Researcher: Which surface does the binder cover? The target is the pyrophosphatase PpaX from Bacilli, and the design is a 67-residue minibinder.

Target sequence: MAIKTLLFDFDGTLADTNALISHSHLHVLEEYYPGAYNLDSVRAFNGPSLEMVYGSLNPQEKDQMIKKYRAYNERHHDDMVKLFPKVSENLAKLQKHGIQLGVVSTKYNEILTRGLTVLGIKDYFEVIVGGLDYTHPKPNPEPIFVAVEKLSANLNETIMIGDNSHDIESGKNAGIPSVFVAWSEKTLEEIKPYQPDLIVHSMDELTHFVLEENQK

Starting binder: MLEIDEDRLELLREYRFKDGIVIYFYRYEDGDNVYFIYFQDDVIIAIFRRRNNDDNGDEELVYFYRR

Modelled complex:
Amino acid sequence: MAIKTLLFDFDGTLADTNALISHSHLHVLEEYYPGAYNLDSVRAFNGPSLEMVYGSLNPQEKDQMIKKYRAYNERHHDDMVKLFPKVSENLAKLQKHGIQLGVVSTKYNEILTRGLTVLGIKDYFEVIVGGLDYTHPKPNPEPIFVAVEKLSANLNETIMIGDNSHDIESGKNAGIPSVFVAWSEKTLEEIKPYQPDLIVHSMDELTHFVLEENQK
Amino acid sequence: MLEIDEDRLELLREYRFKDGIVIYFYRYEDGDNVYFIYFQDDVIIAIFRRRNNDDNGDEELVYFYRR
Repeated sequence: MAIKTLLFDFDGTLADTNALISHSHLHVLEEYYPGAYNLDSVRAFNGPSLEMVYGSLNPQEKDQMIKKYRAYNERHHDDMVKLFPKVSENLAKLQKHGIQLGVVSTKYNEILTRGLTVLGIKDYFEVIVGGLDYTHPKPNPEPIFVAVEKLSANLNETIMIGDNSHDIESGKNAGIPSVFVAWSEKTLEEIKPYQPDLIVHSMDELTHFVLEENQK
Repeated sequence: MLEIDEDRLELLREYRFKDGIVIYFYRYEDGDNVYFIYFQDDVIIAIFRRRNNDDNGDEELVYFYRR
């Protein structure tokens, strides 16, 4: 298979939000349980939903705790998110080899574009598909079809890369290969039922696979 | 399997790709449900369903033909 187009999710795939999430939890939990938590201990809360975490800890205050979490998280987003290892250099290498790059995200377009800009990777992407560019979000294939159309690309030379079941499902529903990034907050056990076509453990591994596949 | 009356399909969008593939995207209302249907080469490749009275409700995949 020739691979000429790569579509990436943003959060959890290109952008590491773990520090932001941990500080957001600690901000809330220090108010409600002073001294009981630290940055190390709140990492246990980075996988589960906010409803599960705060509903278990404090059912009575759950909704207010979620509201405070979201306020802090949104306020500190641009300062605390960072790229996963080797994202920039691998995007540059893929682009140099003639690979078209796009982003497919649930984030609204302004926030998505700002995040890509702050992280210094916006200019690698020929297309940026955010939540205002489609009506039917992942796992619906619409965001993928929008991206491929805007790129004027070949659907049968496109792969979808993400960290979540919805990324894998949207690729399958579009009839294109799906790639799971193993640095995801989702475990391999959680993702295996969705049958990703490939699992990569680094951006170097992804780039190597794409370039090797194209040399066959 | 959903039996489709083609006269009741409402075309929402066409997607045309460089490799010549065309995907037709339709809305189809049937009683309490609305369906969102993708066609490729006159073949249904995916159907998503939502309840008709729940415009913000979750869509669920109810048919998939190919990968």

Modeller: Its strands lie across a target helix bearing E142, F145, V146 and E149, reaching the flanking loops around H136 and L155 and a second helix at N173. Residues numbered above 100 are the target's, and the rest are the binder's. All structures and effects here come from prediction, not measurement, so real binding may differ.

Researcher: The first round is Y38W. The tyrosine, on strand 3, hydrogen-bonds to N140 and rests against P141 and F145. What does a larger ring do?

Modeller: The predicted effect is neutral, so the start remains the working design. Tryptophan keeps those contacts and adds E142, while F64 slips off K172 and N173. Either ring seems able to combine packing with a hydrogen bond.

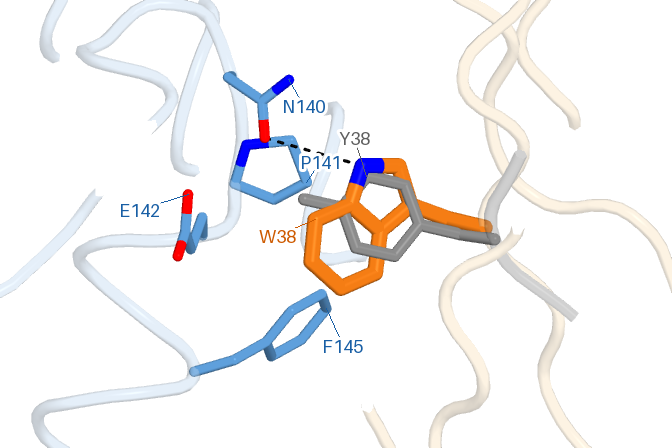
Y38W beside N140, P141, E142 and F145, with the old side chain gray, the new one orange and target residues blue. In every panel, a dashed line is a polar contact in that particular model; the description keeps to bonds found in a majority of the models.

Researcher: What about E59R? This loop glutamate hydrogen-bonds to H136 and N140.

Modeller: The predicted effect is strongly negative, and E59 stays. Arginine still bonds to H136 but loses N140. Probably a long, positive hydrogen-bond donor cannot stand in for a carboxylate acceptor here.

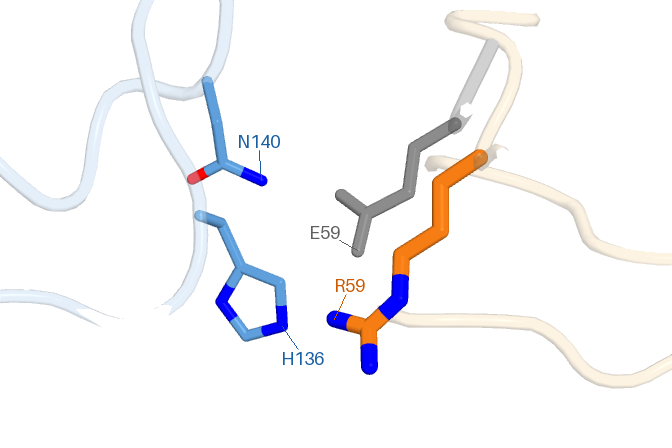
E59R with the target's H136 and N140.

Researcher: Next is E14K/F17V, on strand 1. E14 only grazes E149, while F17 lies against F145, V148, E149 and L155.

Modeller: Together they have a large negative predicted effect and are dropped. The binder has no reliable placement, so there are no new contacts to read. Valine may be too short for that greasy patch, but the charge reversal could also contribute.

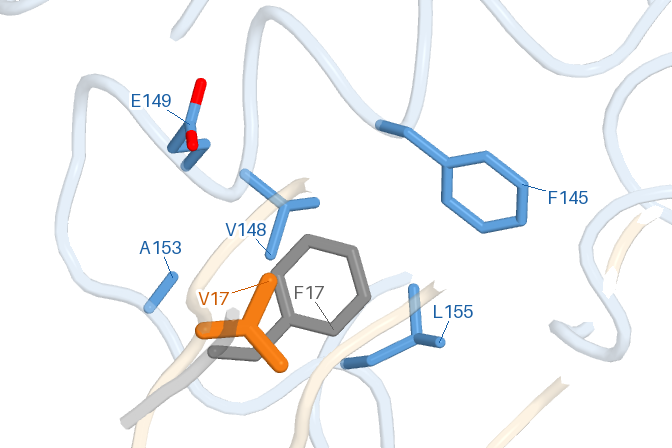
F17V with the target's F145, V148, E149, A153 and L155.

Researcher: And F36N, where the ring on strand 3 leans on H136?

Modeller: That comes out neutral in the prediction, and F36 stays. Asparagine hydrogen-bonds to H136, while E59 loses its own bond to it. The histidine apparently accepts either a ring or a polar neighbour.

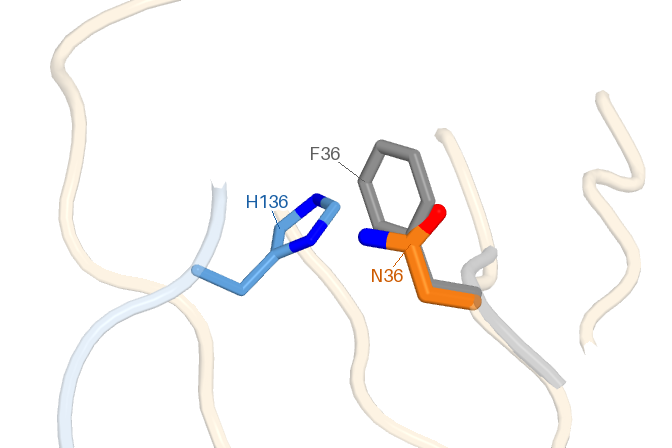
F36N beside the target's H136.

Researcher: E14W puts a bulky ring where glutamate just brushes E149. Does that matter?

Modeller: No real effect is predicted, and it is not kept. Tryptophan hardly reaches E149 either, suggesting that this side chain lies outside the interface.

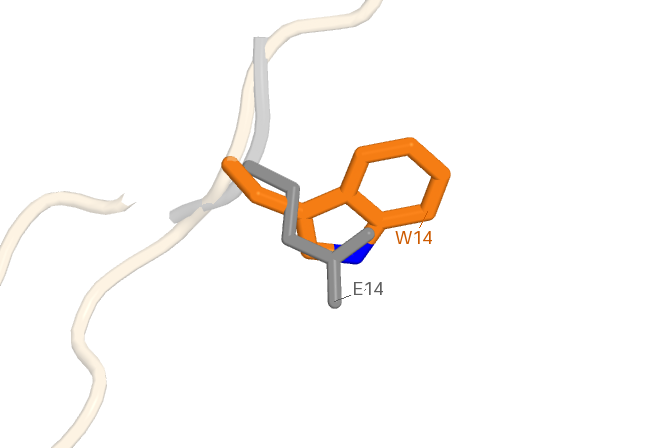
E14W, with no target residue near enough to draw.

Researcher: Then F17Y/R66S. F17 sits on the patch between F145 and L155, and R66, in the binder's tail, skims K172.

Modeller: The predicted effect is negative by a wide margin, so both are discarded. No dependable pose emerges. A hydroxyl could be costly to bury among nonpolar side chains, though its role cannot be separated from that of R66S.

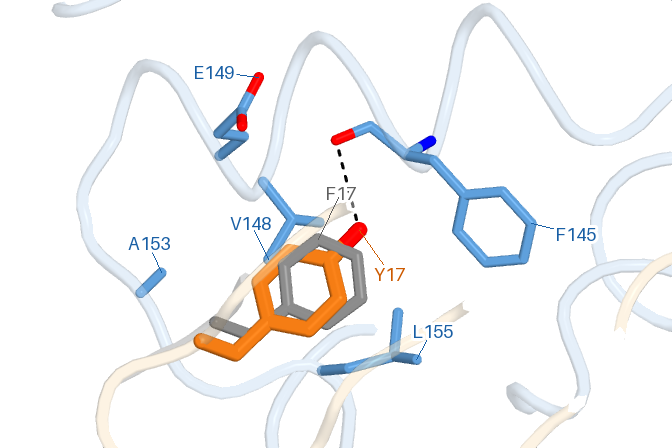
F17Y with the target's F145, V148, E149, A153 and L155.

Researcher: Y15F removes a hydroxyl on strand 1. The tyrosine hydrogen-bonds to E142 and covers F145, V146 and E149.

Modeller: Here the predicted effect is positive, and Y15F enters the working design. Phenylalanine keeps the packing without the hydrogen bond, and the binder's R13, which starts out paired with E149, forms a salt bridge with E142. The ring seems to be what counts, and the hydroxyl's bond may not repay the cost of shedding water.

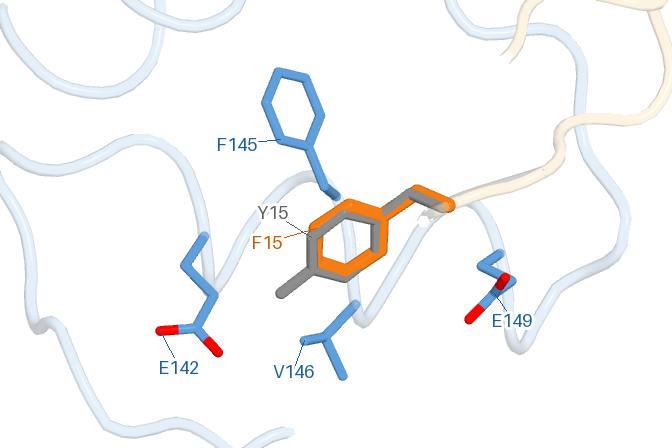
Y15F near E142, F145, V146 and E149, with the old binder laid onto the new pose.

Researcher: What happens with F25L/F64R? F25, on strand 2, touches H136, and F64, on strand 5, lies against K172 and N173.

Modeller: The pair has a positive predicted effect and joins Y15F in the working design. L25 makes only glancing contact, while R64 keeps the packing and adds a hydrogen bond to N173. Elsewhere, I45 meets F145 and F48 meets P139. Arginine plausibly suits this polar edge better than phenylalanine, but neither replacement is tested alone.

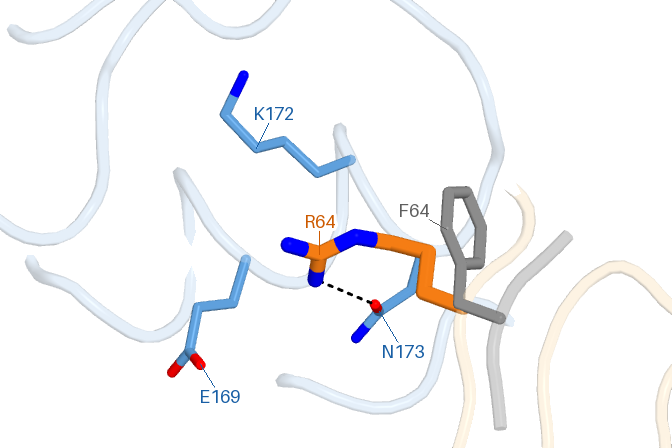
F64R with the target's E169, K172 and N173.

Researcher: Now F48L, on strand 4. That ring spans P139, N140, P141 and N173.

Modeller: Its predicted effect is negative, so F48 stays. Leucine holds only N140, and the binder's I45 and L61 lose their contacts with F145 and N173. A broad, flat ring probably covers the prolines in a way that a smaller, branched chain cannot.

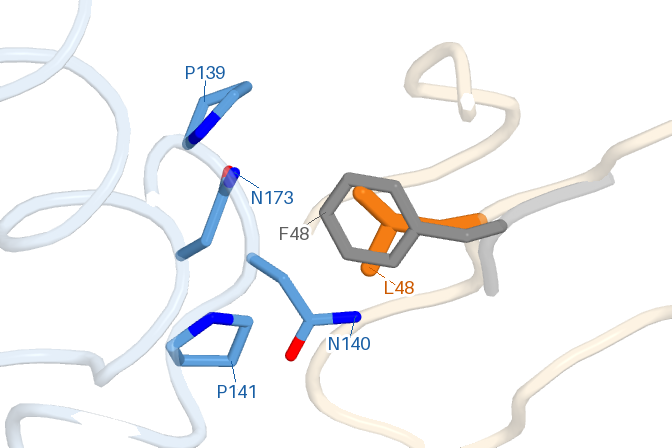
F48L with the target's P139, N140, P141 and N173.

Researcher: How does F17L/K18I fare? F17 fills its nonpolar patch, and K18, in the adjoining loop, lies along S152 and A153 with a backbone hydrogen bond to A153.

Modeller: The predicted effect is about nil, and neither is adopted. L17 loses F145 but keeps V148, E149 and L155. I18 extends to N154 without that backbone bond, and the binder's D19 rearranges its bonds to the same loop. Position 17 apparently need not be aromatic, at least alongside I18.

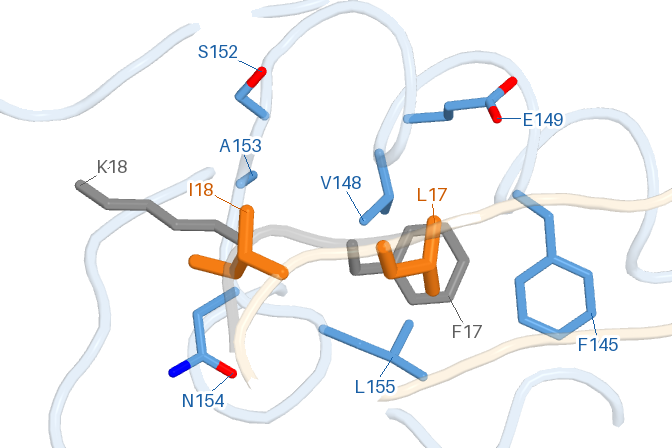
F17L/K18I with the target's F145, V148, E149, S152, A153, N154 and L155.

Researcher: R67T alters the terminal arginine, which touches G175 and hydrogen-bonds to its backbone.

Modeller: The prediction shows little effect either way, and R67 remains. Threonine makes no lasting contact, so the arginine's bond probably adds little, as is common at a mobile chain end.

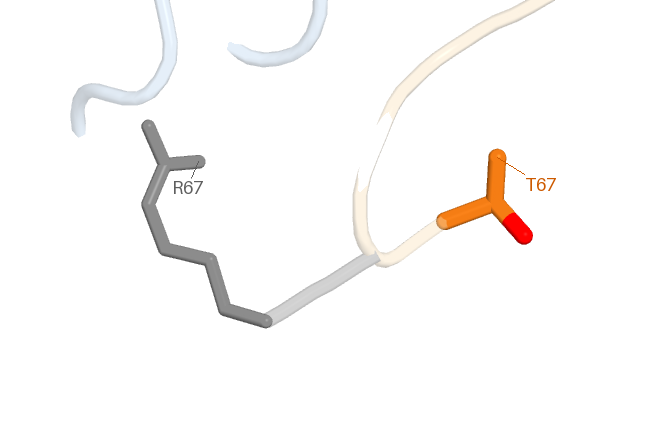
R67T, with the old binder laid onto the new pose and no target residue near enough to draw.

Researcher: And F17M by itself, replacing the ring against F145, V148, E149 and L155?

Modeller: Neutral is the predicted effect, leaving F17 in place. Methionine gives up L155 and keeps the rest. With the leucine result, this suggests that a fairly long nonpolar side chain is enough.

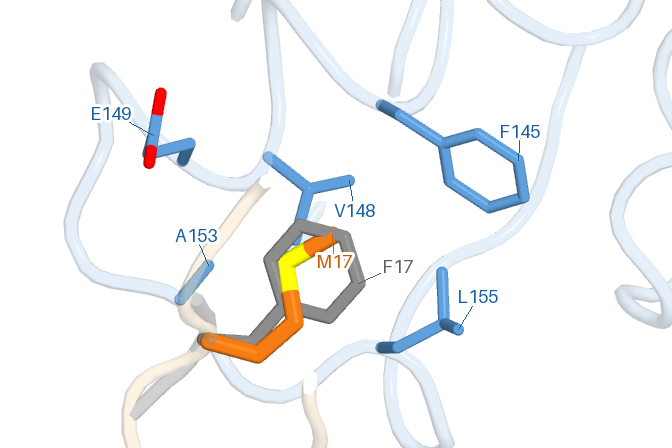
F17M with the target's F145, V148, E149, A153 and L155.

Researcher: What of R16K? This strand 1 residue bonds to E149 through its backbone.

Modeller: The predicted effect is negligible, and the working design is unchanged. Lysine makes the same bond, as expected for a main-chain contact.

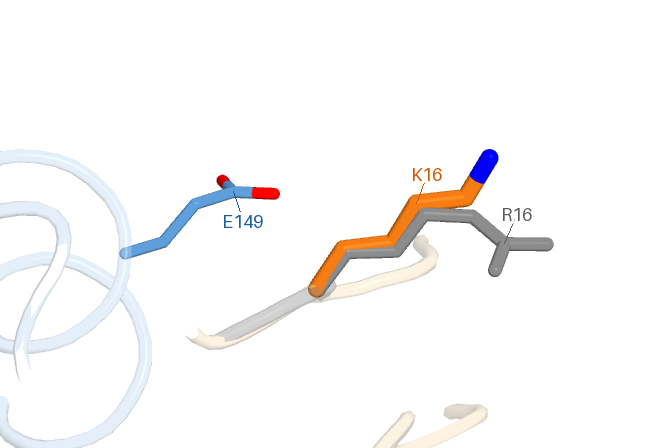
R16K near E149, with the old binder laid onto the new pose.

Researcher: R13E/R16K adds a charge reversal to that replacement. R16 has its backbone bond, and R13 has the salt bridge to E142 and a hydrogen bond to the backbone of D133.

Modeller: This too has a neutral predicted effect and is not carried forward. K16 keeps its bond, while E13 loses both interactions and puts a negative charge near E142. The contacts don't explain why that is tolerated. It does caution against crediting the salt bridge for the gain from Y15F.

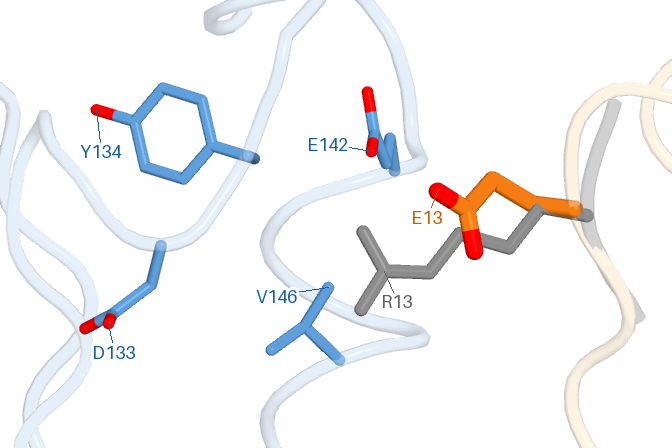
R13E with the target's D133, Y134, E142 and V146.

Researcher: What about N52K, at a loop position with no stable target contact?

Modeller: Essentially no effect is predicted, so N52 stays. Lysine finds no steady partner either, presumably remaining in solvent.

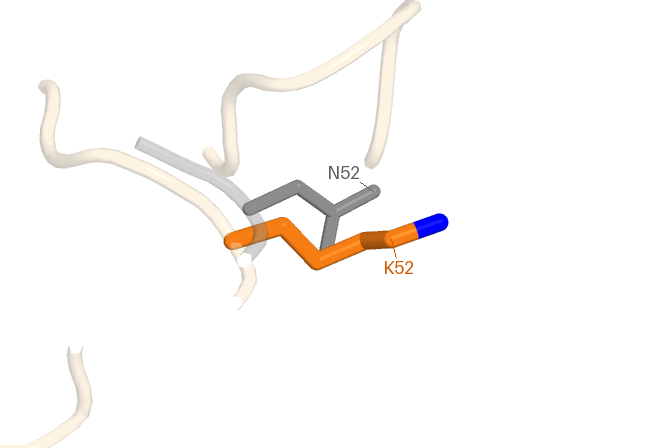
N52K, with no target residue near enough to draw.

Researcher: Which design is best overall?

Modeller: The one carrying Y15F/F25L/F64R. Relative to the start, the predicted effect is strongly positive, and the interface is modelled with confidence.

Final binder: MLEIDEDRLELLREFRFKDGIVIYLYRYEDGDNVYFIYFQDDVIIAIFRRRNNDDNGDEELVYRYRR

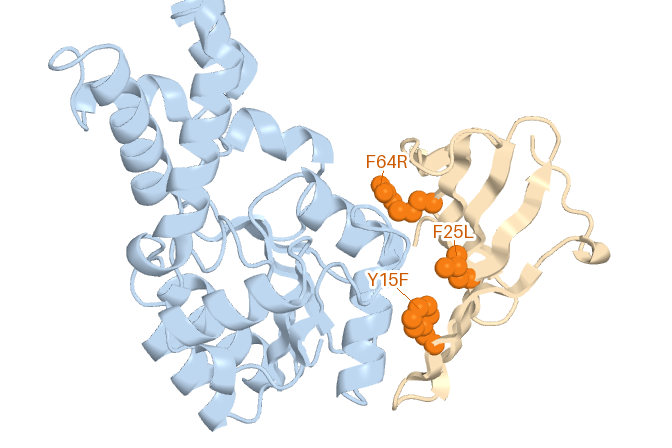
The whole final complex, with the target pale blue, the binder pale orange and the side chains that differ from the start as orange spheres.

Researcher: So what does this target want from a binder?

Modeller: The predictions favor nonpolar cover over the helix around F145. Binder position 15 does better with phenylalanine than tyrosine. Position 17 takes phenylalanine or methionine, or leucine alongside I18. Valine and tyrosine there are best treated warily, though each appears only with a second replacement.

Around the target's H136 to P141 loop, they favor phenylalanine over leucine at 48, tyrosine or tryptophan at 38, and glutamate at 59 within reach of N140. At the polar K172 and N173 edge, arginine at 64 is favored as a pair with leucine at 25.

The replacements at 13, 16, 36, 52 and 67, and tryptophan at 14, make little predicted difference. The clearest things to avoid are shrinking F48 and turning E59 into arginine.